Antibody variants against phage tail assembly chaperone G

The target is Enterococcus phage tail assembly chaperone G: MAIKIKFKLNGKNRTFTQQTINARKMRKLFKFYSDMSKVENGETTKSELDVLDDMLILVENFFDDQDVNFDNLLDGLEATELMPTLQDVFEQVAQLGQDEKKI

The starting Fv, with heavy (HC) and light (LC) chains each numbered sequentially, is: VH: EVQLVESGGGLVQPGGSLRLSCAASGFSSRYLAMHWVRQAPGKGLEWVASIKLFRGGTYYADSVKGRFTISADTSKNTAYLQMNSLRAEDTAVYYCARDSEEYLLNFPSYFAYWGQGTLVTVSS VL: DIQMTQSPSSLSASVGDRVTITCRASQDEFSVFAWYQQKPGKAPKLLIYSVSKLQSGVPSRFSGSRSGTDFTLTISSLQPEDFATYYCQQFDILIFEFTFGQGTKVEIK

Backbone model:
């Protein structure tokens, strides 16, 4: 199943599609969620800015399309939509991992 | 100030359908989730379903997948649980709940606010 | 499949006693933990989140701790109003799934 992200680029609303997520990309997602569970349990601390930057870099790494990158994501999403949009991508990738376990 | 009020519970026959509503007030974040948690008479708590109010992700316990549908109307500050193909084991008090707005990055990990519950009885 | 095994299922104690309730998680990777109190005929109430943080308005006699996959709720000096059932809860942030322990009923002697 493909994953998708939508943001404005060059004045137009664009939809970007990544057809597959390899094991290296999936491992990066697992590491992020593992780290976040420790933050949520109060075992470690991480600033909101550092978490946002990690999410942007991770989304950039998920897509082979070079137009999906750190700066274009920041410029192409309204402030109130930034975090939900990044989280939606993470949920799409996580669902692919669950489907593979069922095989 | 957050308030959650459930409605729509009642008596229904096996195989029937029922729709629950949860009216929320005091919404201040678009990143929050709404949840349904049920408790069969004399039993423990069981998570049923969740919806993220912004961007609409939906999640279900295995016991209700394919039979229950969670939805929300953010303009009415209301979440819904459509329950189809009801079974006797679905008999429970159904609570709506939501996470705290204090959670980092809106990971909806805890049920900070709870409604009063609405009873669903599935019996012939 | 994540399971939360809560013990004991019930206990009786006197006012002033120290009470300990334990949950064991079958795994802890990606998991976040909380504790709830439920009085008869009422909705549950969040007591402790993030393993050990007290929710606003919760008395300081309540505390939470962790050792490996074992999670503990402690009431340092039981009060009459602590008669209730207590539930542990985990949330798996990767698969988006909540699991409750089976509950511990605390009766005041």
């Amino acid at each position: 199943m493909a994953i998708k992200i939508k943001f404005k680029l060059n004045g137009k609303n664009r939809t970007f599609t990544q057809q597959t997520i390899n094991a290296r990309k999936m491992r990066k997602l697992f590491k992020f969620y593992s780290d976040m569970s420790k933050v949520e349990n109060g075992e470690t601390t991480k600033s909101e800015l550092d978490v946002l930057d990690d999410m942007l870099i991770l989304v950039e790494n998920f897509f082979d399309d070079q137009d999906v990158n750190f700066d274009n994501l920041l410029d192409g999403l309204e402030a109130t939509e930034l975090m939900p949009t990044l989280q939606d991508v993470f949920e799409q990738v996580a669902q692919l991992g669950q489907d593979e376990k069922k095989i | 100030e957050v308030q959650l009020v459930e409605s729509g519970g009642g008596l229904v026959q096996p195989g029937g359908s029922l729709r629950l509503s949860c009216a929320a007030s005091g919404f201040s974040s678009r990143y929050l989730a709404m949840h349904w948690v049920r408790q069969a008479p004399g039993k423990g708590l069981e998570w049923v379903a969740s919806i993220k109010l912004f961007r609409g992700g939906t999640y279900y316990a295995d016991s209700v997948k394919g039979r229950f549908t969670i939805s929300a109307d953010t303009s009415k500050n209301t979440a819904y649980l459509q329950m189809n193909s009801l079974r006797a084991e679905d008999t429970a008090v159904y609570y709506c709940a939501r996470d705290s707005e204090e959670y980092l990055l809106n990971f909806p990990s805890y049920f900070a606010y709870w409604g009063q519950g609405t009873l669903v009885t599935v019996s012939s | 499949d994540i399971q939360m095994t809560q013990s004991p299922s019930s206990l009786s104690a006197s006012v002033g006693d120290r009470v300990t309730i334990t949950c064991r998680a079958s795994q802890d990777e990606f998991s976040v933990f909380a504790w709830y109190q439920q009085k008869p005929g009422k909705a549950p109430k969040l007591l402790i989140y993030s393993v050990s943080k007290l929710q606003s308005g919760v008395p300081s006699r309540f505390s939470g701790s962790r050792s490996g996959t074992d999670f503990t709720l402690t009431i340092s000096s039981l009060q009459p109003e602590d008669f209730a059932t207590y539930y542990c809860q985990q949330f798996d942030i990767l698969i988006f799934e909540f699991t409750f322990g089976q509950g511990t009923k605390v009766e005041i002697k």

All structures and effects described here are computed predictions, untested by experiment.

1. The first variant combines HC N106T and LC F30Y. HC N106 only grazes target Q87, while LC F30 lies against target F30, Y33 and S34. Predicted binding is essentially unchanged, so the starting design remains the parent. Both new side chains keep the old contacts, suggesting that this aromatic patch accepts an extra hydroxyl without making use of it.

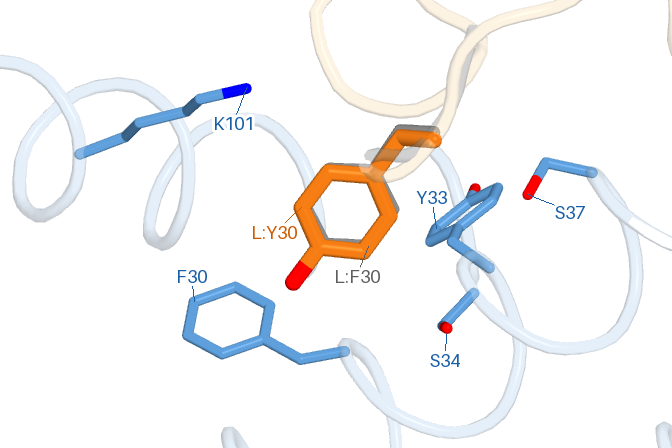
LC F30Y near target F30, Y33, S34 and S37, with the old side chain gray, the new one orange and target residues blue. These views use one predicted model apiece and draw its polar contacts as dashes; a bond that most other predictions lack is treated as absent in the text.

2. HC F54P replaces a ring resting on target E81 and P84, and HC Y59W replaces a hydrogen bond partner of target E91. The predicted effect is neutral, and neither is kept. HC P54 loses touch with the target, HC W59 leans on E91 without the hydrogen bond, and the LC I95 backbone gains a bond to target Q98. Losses and gains may cancel.

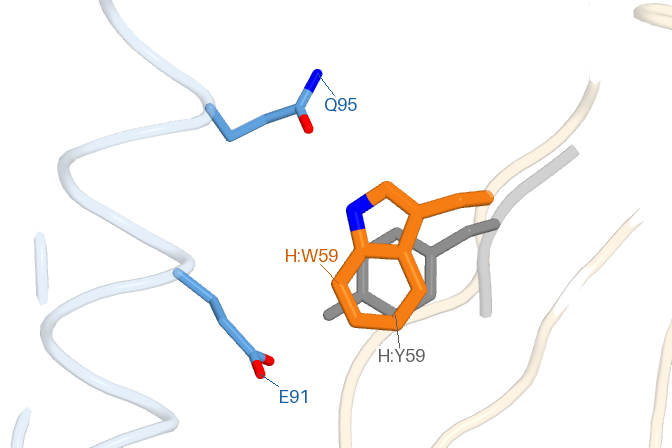
HC Y59W beside target E91 and Q95.

3. HC L105 nestles among target M36, V51 and M83, and LC V32 meets target S37 and E40. Changing them together, as HC L105M and LC V32S, is predicted to diminish binding sharply, and the parent stays. The complex cannot be placed reliably, so there are no new contacts to interpret and neither substitution can be singled out.

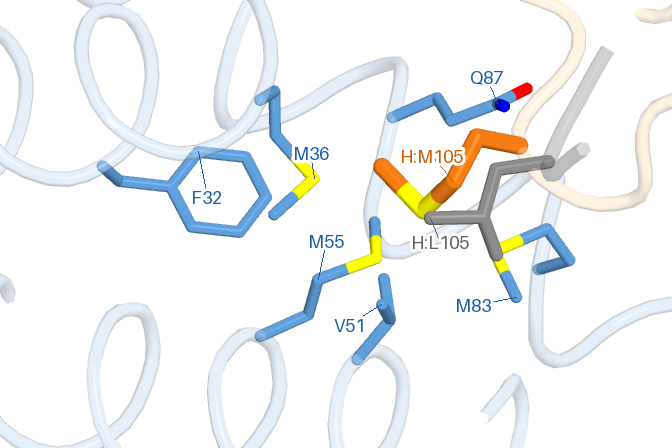
HC L105M among target F32, M36, V51, M55 and M83.

4. HC L105F puts a ring at the same hydrophobic site. With it comes LC S50F, at a serine that touches target N41 and hydrogen-bonds to the E40 backbone. The modelled interaction gets weaker, and the variant is dropped. HC F105 trades target M36 for E48 and L52, while LC F50 merely rests against E40. HC S109 gains a bond to E40, but LC I93 loses M36. Removing the serine hydroxyl is a plausible cost, though this pair alone cannot establish it.

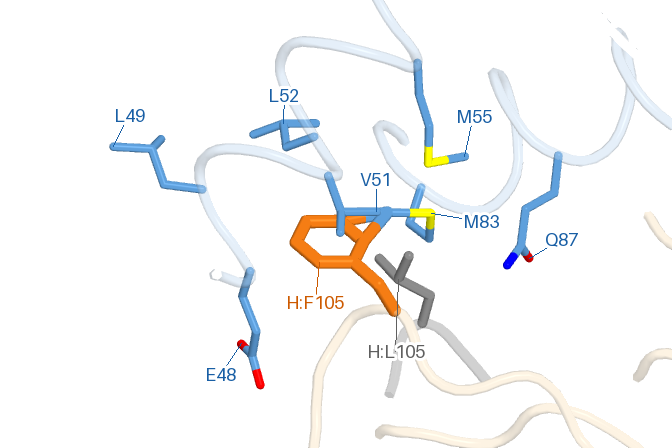
HC L105F near target E48, V51, L52 and M83.

5. HC Y31H and HC F54W alter two rings that contact target P84, the latter also reaching E81. Predicted binding hardly moves, and the parent is retained. Neither new ring holds a lasting contact, so the original ring contacts probably contribute little.

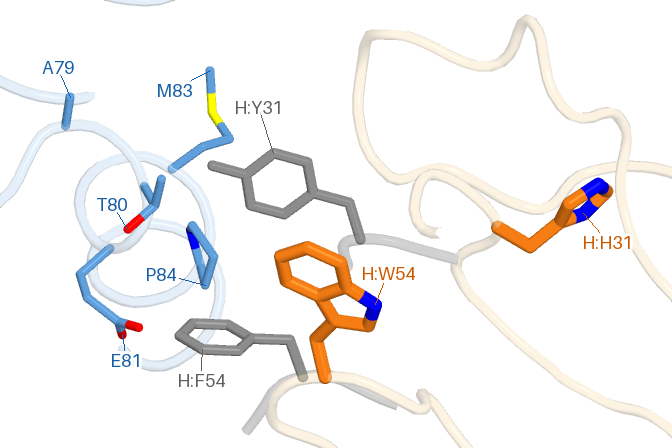
HC F54W and HC Y31H near target T80, E81 and P84.

6. HC F54H, at the ring against target E81 and P84, is paired with HC L105F, at the leucine against target M36, V51 and M83. The pair is predicted to boost binding and becomes the parent. HC H54 keeps P84, HC F105 contacts E48, V51 and M83, and the HC L104 backbone gains a hydrogen bond to target Q87. The larger ring at 105 may fill its site better, although the histidine could share the credit. The result also points to LC S50F as the liability in variant 4.

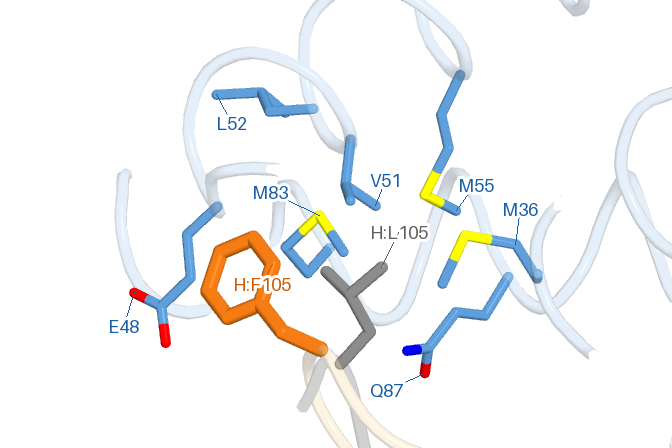
HC L105F among target M36, E48, V51 and M83.

7. Next come HC R55P and HC Y103T. The arginine forms a salt bridge with target E81, lies along P84 and hydrogen-bonds to T85; the tyrosine's backbone bonds to target Q87. The predicted effect is negative, so both are discarded. HC P55 sits against Q87, D88 and E91 in a shifted pose, and HC T103 disengages. Despite some new contacts elsewhere, HC F105 loses E48 and M83. Proline cannot replace the arginine's charge, which may explain part of the loss.

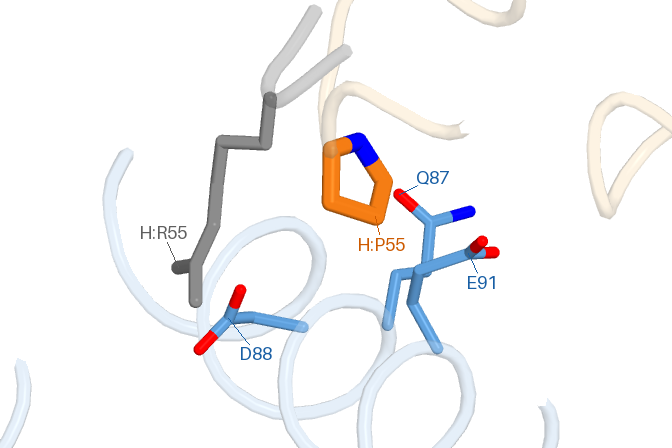
HC R55P near target Q87, D88 and E91, with the old binder laid onto the new pose.

8. HC L104 touches target M83 and P84 and bonds to Q87 through its backbone, while the LC S31 backbone bonds to target N41. With HC L104Y and LC S31G, the modelled interaction gets stronger, and both are carried forward. HC Y104 stays on M83 and adds a hydrogen bond to the target A79 backbone, which a leucine side chain cannot make. LC G31 preserves the N41 bond, and LC E29 gains contacts with target S34 and S37 as LC V32 leaves S37. Either the new hydroxyl or a more accommodating light-chain loop could be responsible.

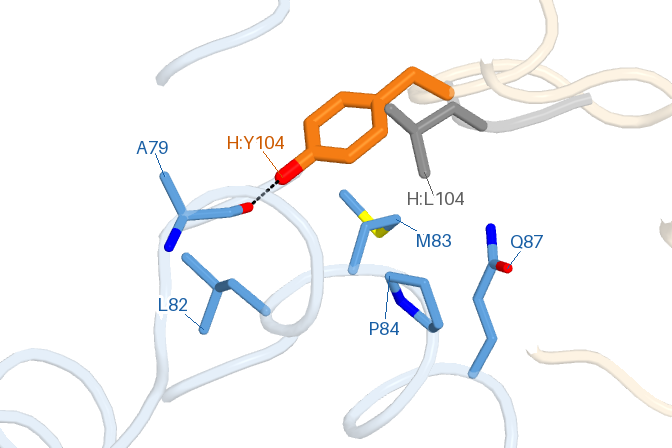
HC L104Y beside target A79, M83, P84 and Q87.

9. HC R55G removes the side chain engaging target E81, P84 and T85, and LC V32T adds a hydroxyl where valine meets target E40. The predicted effect is strongly negative, leaving the parent in place. HC G55 no longer engages the target, whereas LC T32 keeps E40 and adds N41. The lost salt bridge is the most visible explanation, but the threonine may also contribute.

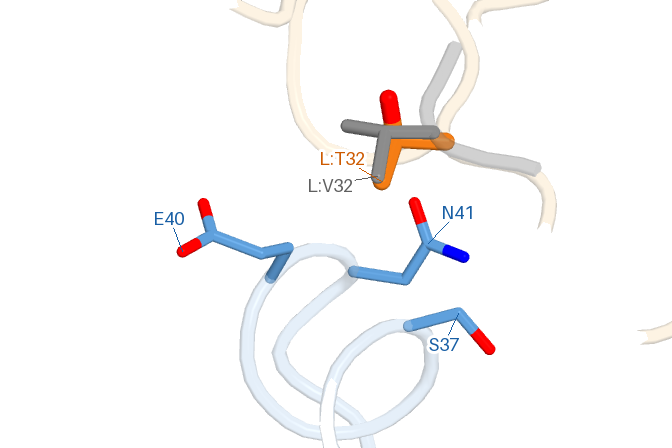
LC V32T near target S37, E40 and N41.

10. HC F107L changes a ring lying against target Y33, M36 and E40, and HC Y110F changes one with no persistent target contact. Binding is predicted to diminish greatly, and the variant is set aside. HC L107 just brushes E40, HC F110 remains unengaged, and HC Y104 loses its bond to target A79. Leucine seems too small to span the site at 107, although an indirect effect of HC Y110F is possible.

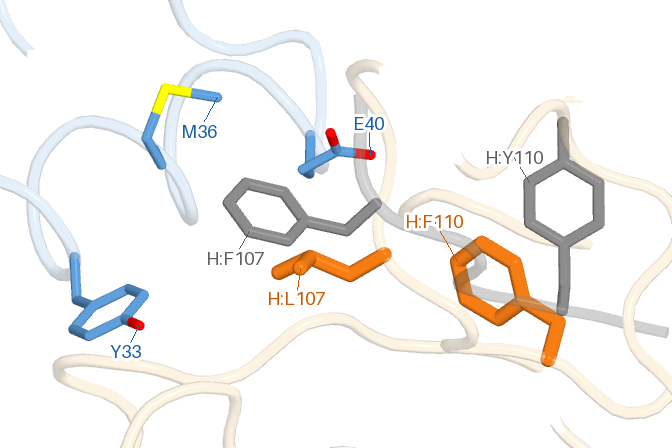
HC F107L and HC Y110F, shown with target Y33, M36 and E40.

11. HC R55G, again removing the contacts with target E81, P84 and T85, now accompanies HC G57N, at a glycine that stays clear of the target. The modelled interaction weakens, and the parent stands. HC N57 hydrogen-bonds to target E91, apparently too little to offset the arginine's lost contacts. The drop is smaller than in variant 9, so either the asparagine compensates in part or LC V32T carried its own cost.

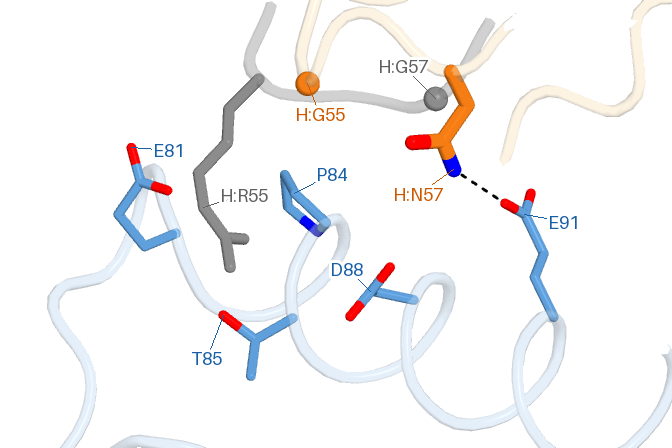
HC R55G and HC G57N near target E81, T85, D88 and E91.

12. HC G57N, at that unengaged glycine, is combined with LC I93L, whose isoleucine contacts target Y33, M36 and S37. No real change in binding is predicted, and neither is adopted. LC L93 keeps the same partners, HC N57 bonds to target E91, and HC R55 adds a salt bridge to target D88. The LC G31 backbone also gains a bond to S37, but HC Y104 loses A79, perhaps balancing the gains.

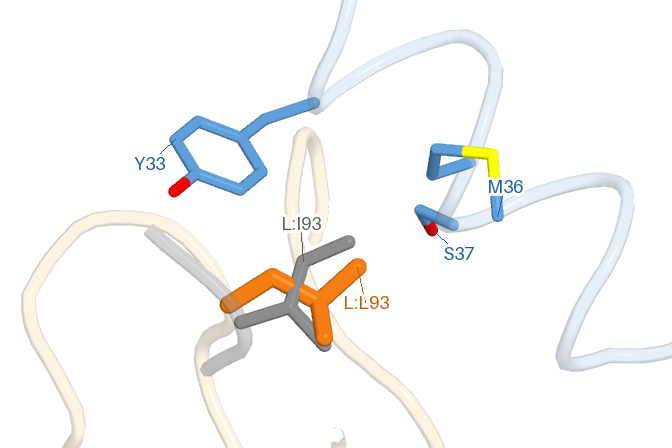
LC I93L against target Y33, M36 and S37.

13. HC F105L restores leucine where the ring now touches target E48 and M83, and LC F30Y revisits the contact with target F30, Y33 and S34. This is predicted to diminish binding, so the parent is kept. LC Y30 holds the same contacts, and HC L105 reaches E48, V51 and M83, but HC Y104 loses its A79 bond. Since LC F30Y appeared harmless in variant 1, phenylalanine is probably preferable at HC 105, perhaps because it helps position its neighbour.

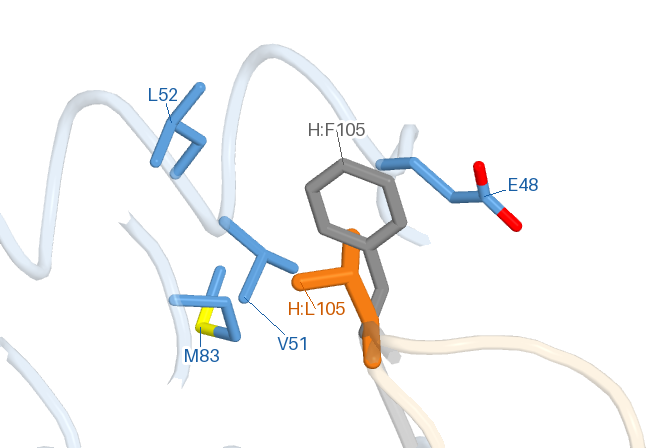
HC F105L among target E48, V51, L52 and M83.

14. HC G57N adds a side chain where there is no target contact, while HC F107W enlarges the ring against target Y33, M36 and E40. The predicted effect is positive, and this variant becomes the parent. HC W107 keeps those partners and also reaches target F32, while HC N57 and R55 both engage target D88. HC G57N brought no net gain in variant 12, so the broader indole is the likelier contributor, though it is not tested alone.

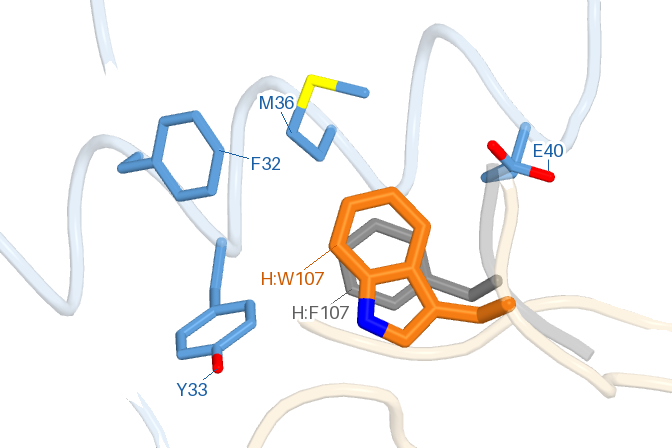
HC F107W against target F32, Y33, M36 and E40.

15. LC G31F and LC V32L add bulk at a glycine whose backbone bonds to target N41 and a valine that touches target E40. The modelled interaction gets much weaker, and both are rejected. LC F31 loses the N41 bond and only skims target S37, while LC L32 contacts S37 and E40. Farther away, HC R55 loses target E81 and P84, and HC R30 loses T80. Crowding at this loop may displace the whole Fv.

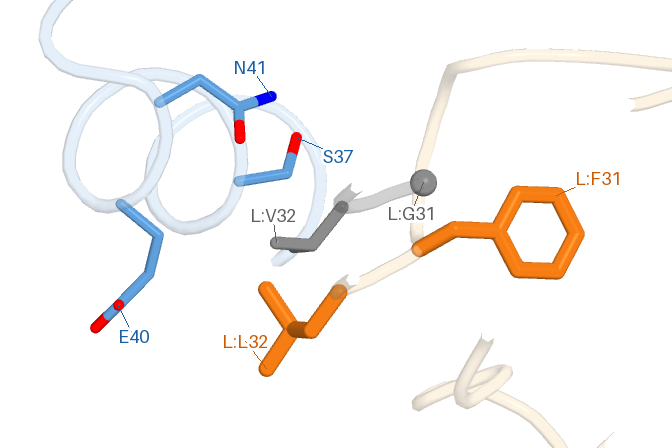
LC G31F and LC V32L near target S37, E40 and N41.

16. HC W107P replaces the indole against target F32, Y33, M36 and E40, and LC I93K places a charge where isoleucine meets target Y33, M36 and S37. A large loss of binding is predicted, and the parent holds. HC P107 falls out of contact, while LC K93 keeps its partners and forms a salt bridge with E40. That bridge evidently cannot make up for the missing ring, and lysine may itself be costly beside these hydrophobic residues.

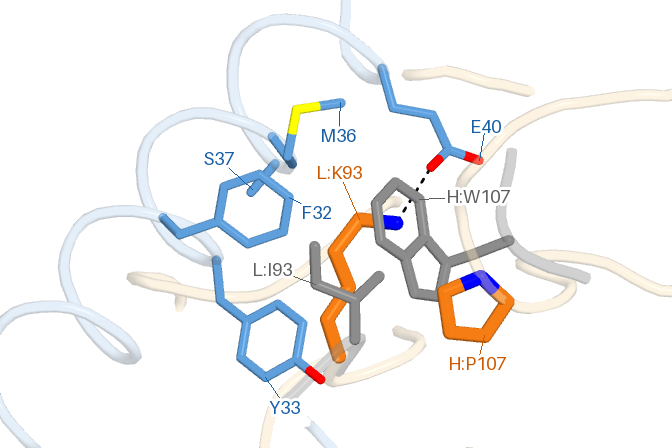
LC I93K and HC W107P near target F32, Y33, M36, S37 and E40.

The best design is variant 14, carrying HC F54H, G57N, L104Y, L105F and F107W with LC S31G. Its interface is modelled with confidence, and it is predicted to bind far better than the start: VH: EVQLVESGGGLVQPGGSLRLSCAASGFSSRYLAMHWVRQAPGKGLEWVASIKLHRGNTYYADSVKGRFTISADTSKNTAYLQMNSLRAEDTAVYYCARDSEEYYFNWPSYFAYWGQGTLVTVSS VL: DIQMTQSPSSLSASVGDRVTITCRASQDEFGVFAWYQQKPGKAPKLLIYSVSKLQSGVPSRFSGSRSGTDFTLTISSLQPEDFATYYCQQFDILIFEFTFGQGTKVEIK

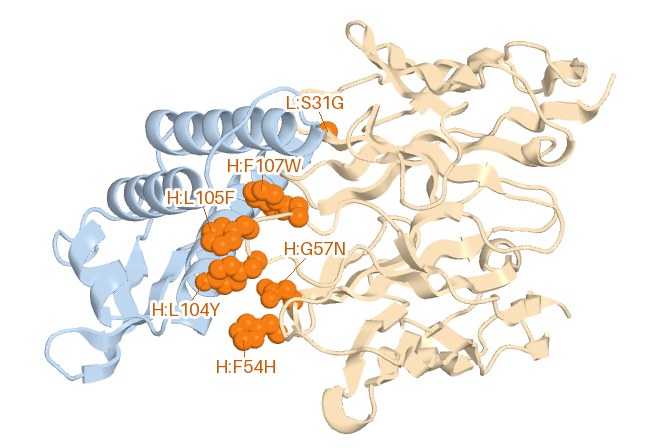
The final complex, with the target pale blue, the binder pale orange and side chains that differ from the start as orange spheres.

For this target, the predictions favor aromatic side chains in CDR-H3: tryptophan at HC 107 across target F32, Y33 and M36, phenylalanine at HC 105 against target E48 and M83, and tyrosine at HC 104 reaching the target A79 backbone. LC F30, I93 and L94 extend the hydrophobic cover around target Y33, with tyrosine apparently acceptable at LC 30 and leucine at LC 93. Target E81, D88 and E91 suit the positive charges and hydrogen bond donors of CDR-H2, especially HC R55, supported by K52, N57 and Y59, while HC 54 appears permissive. Near target E40 and N41, the predictions favor compact residues, namely LC G31, V32 and S50.

They argue against shrinking HC 107, removing HC R55, or adding bulk at LC 31 and 50. Every variant that replaces LC V32 also has much weaker predicted binding, though each carries a second substitution, so these preferences remain inferences from paired changes.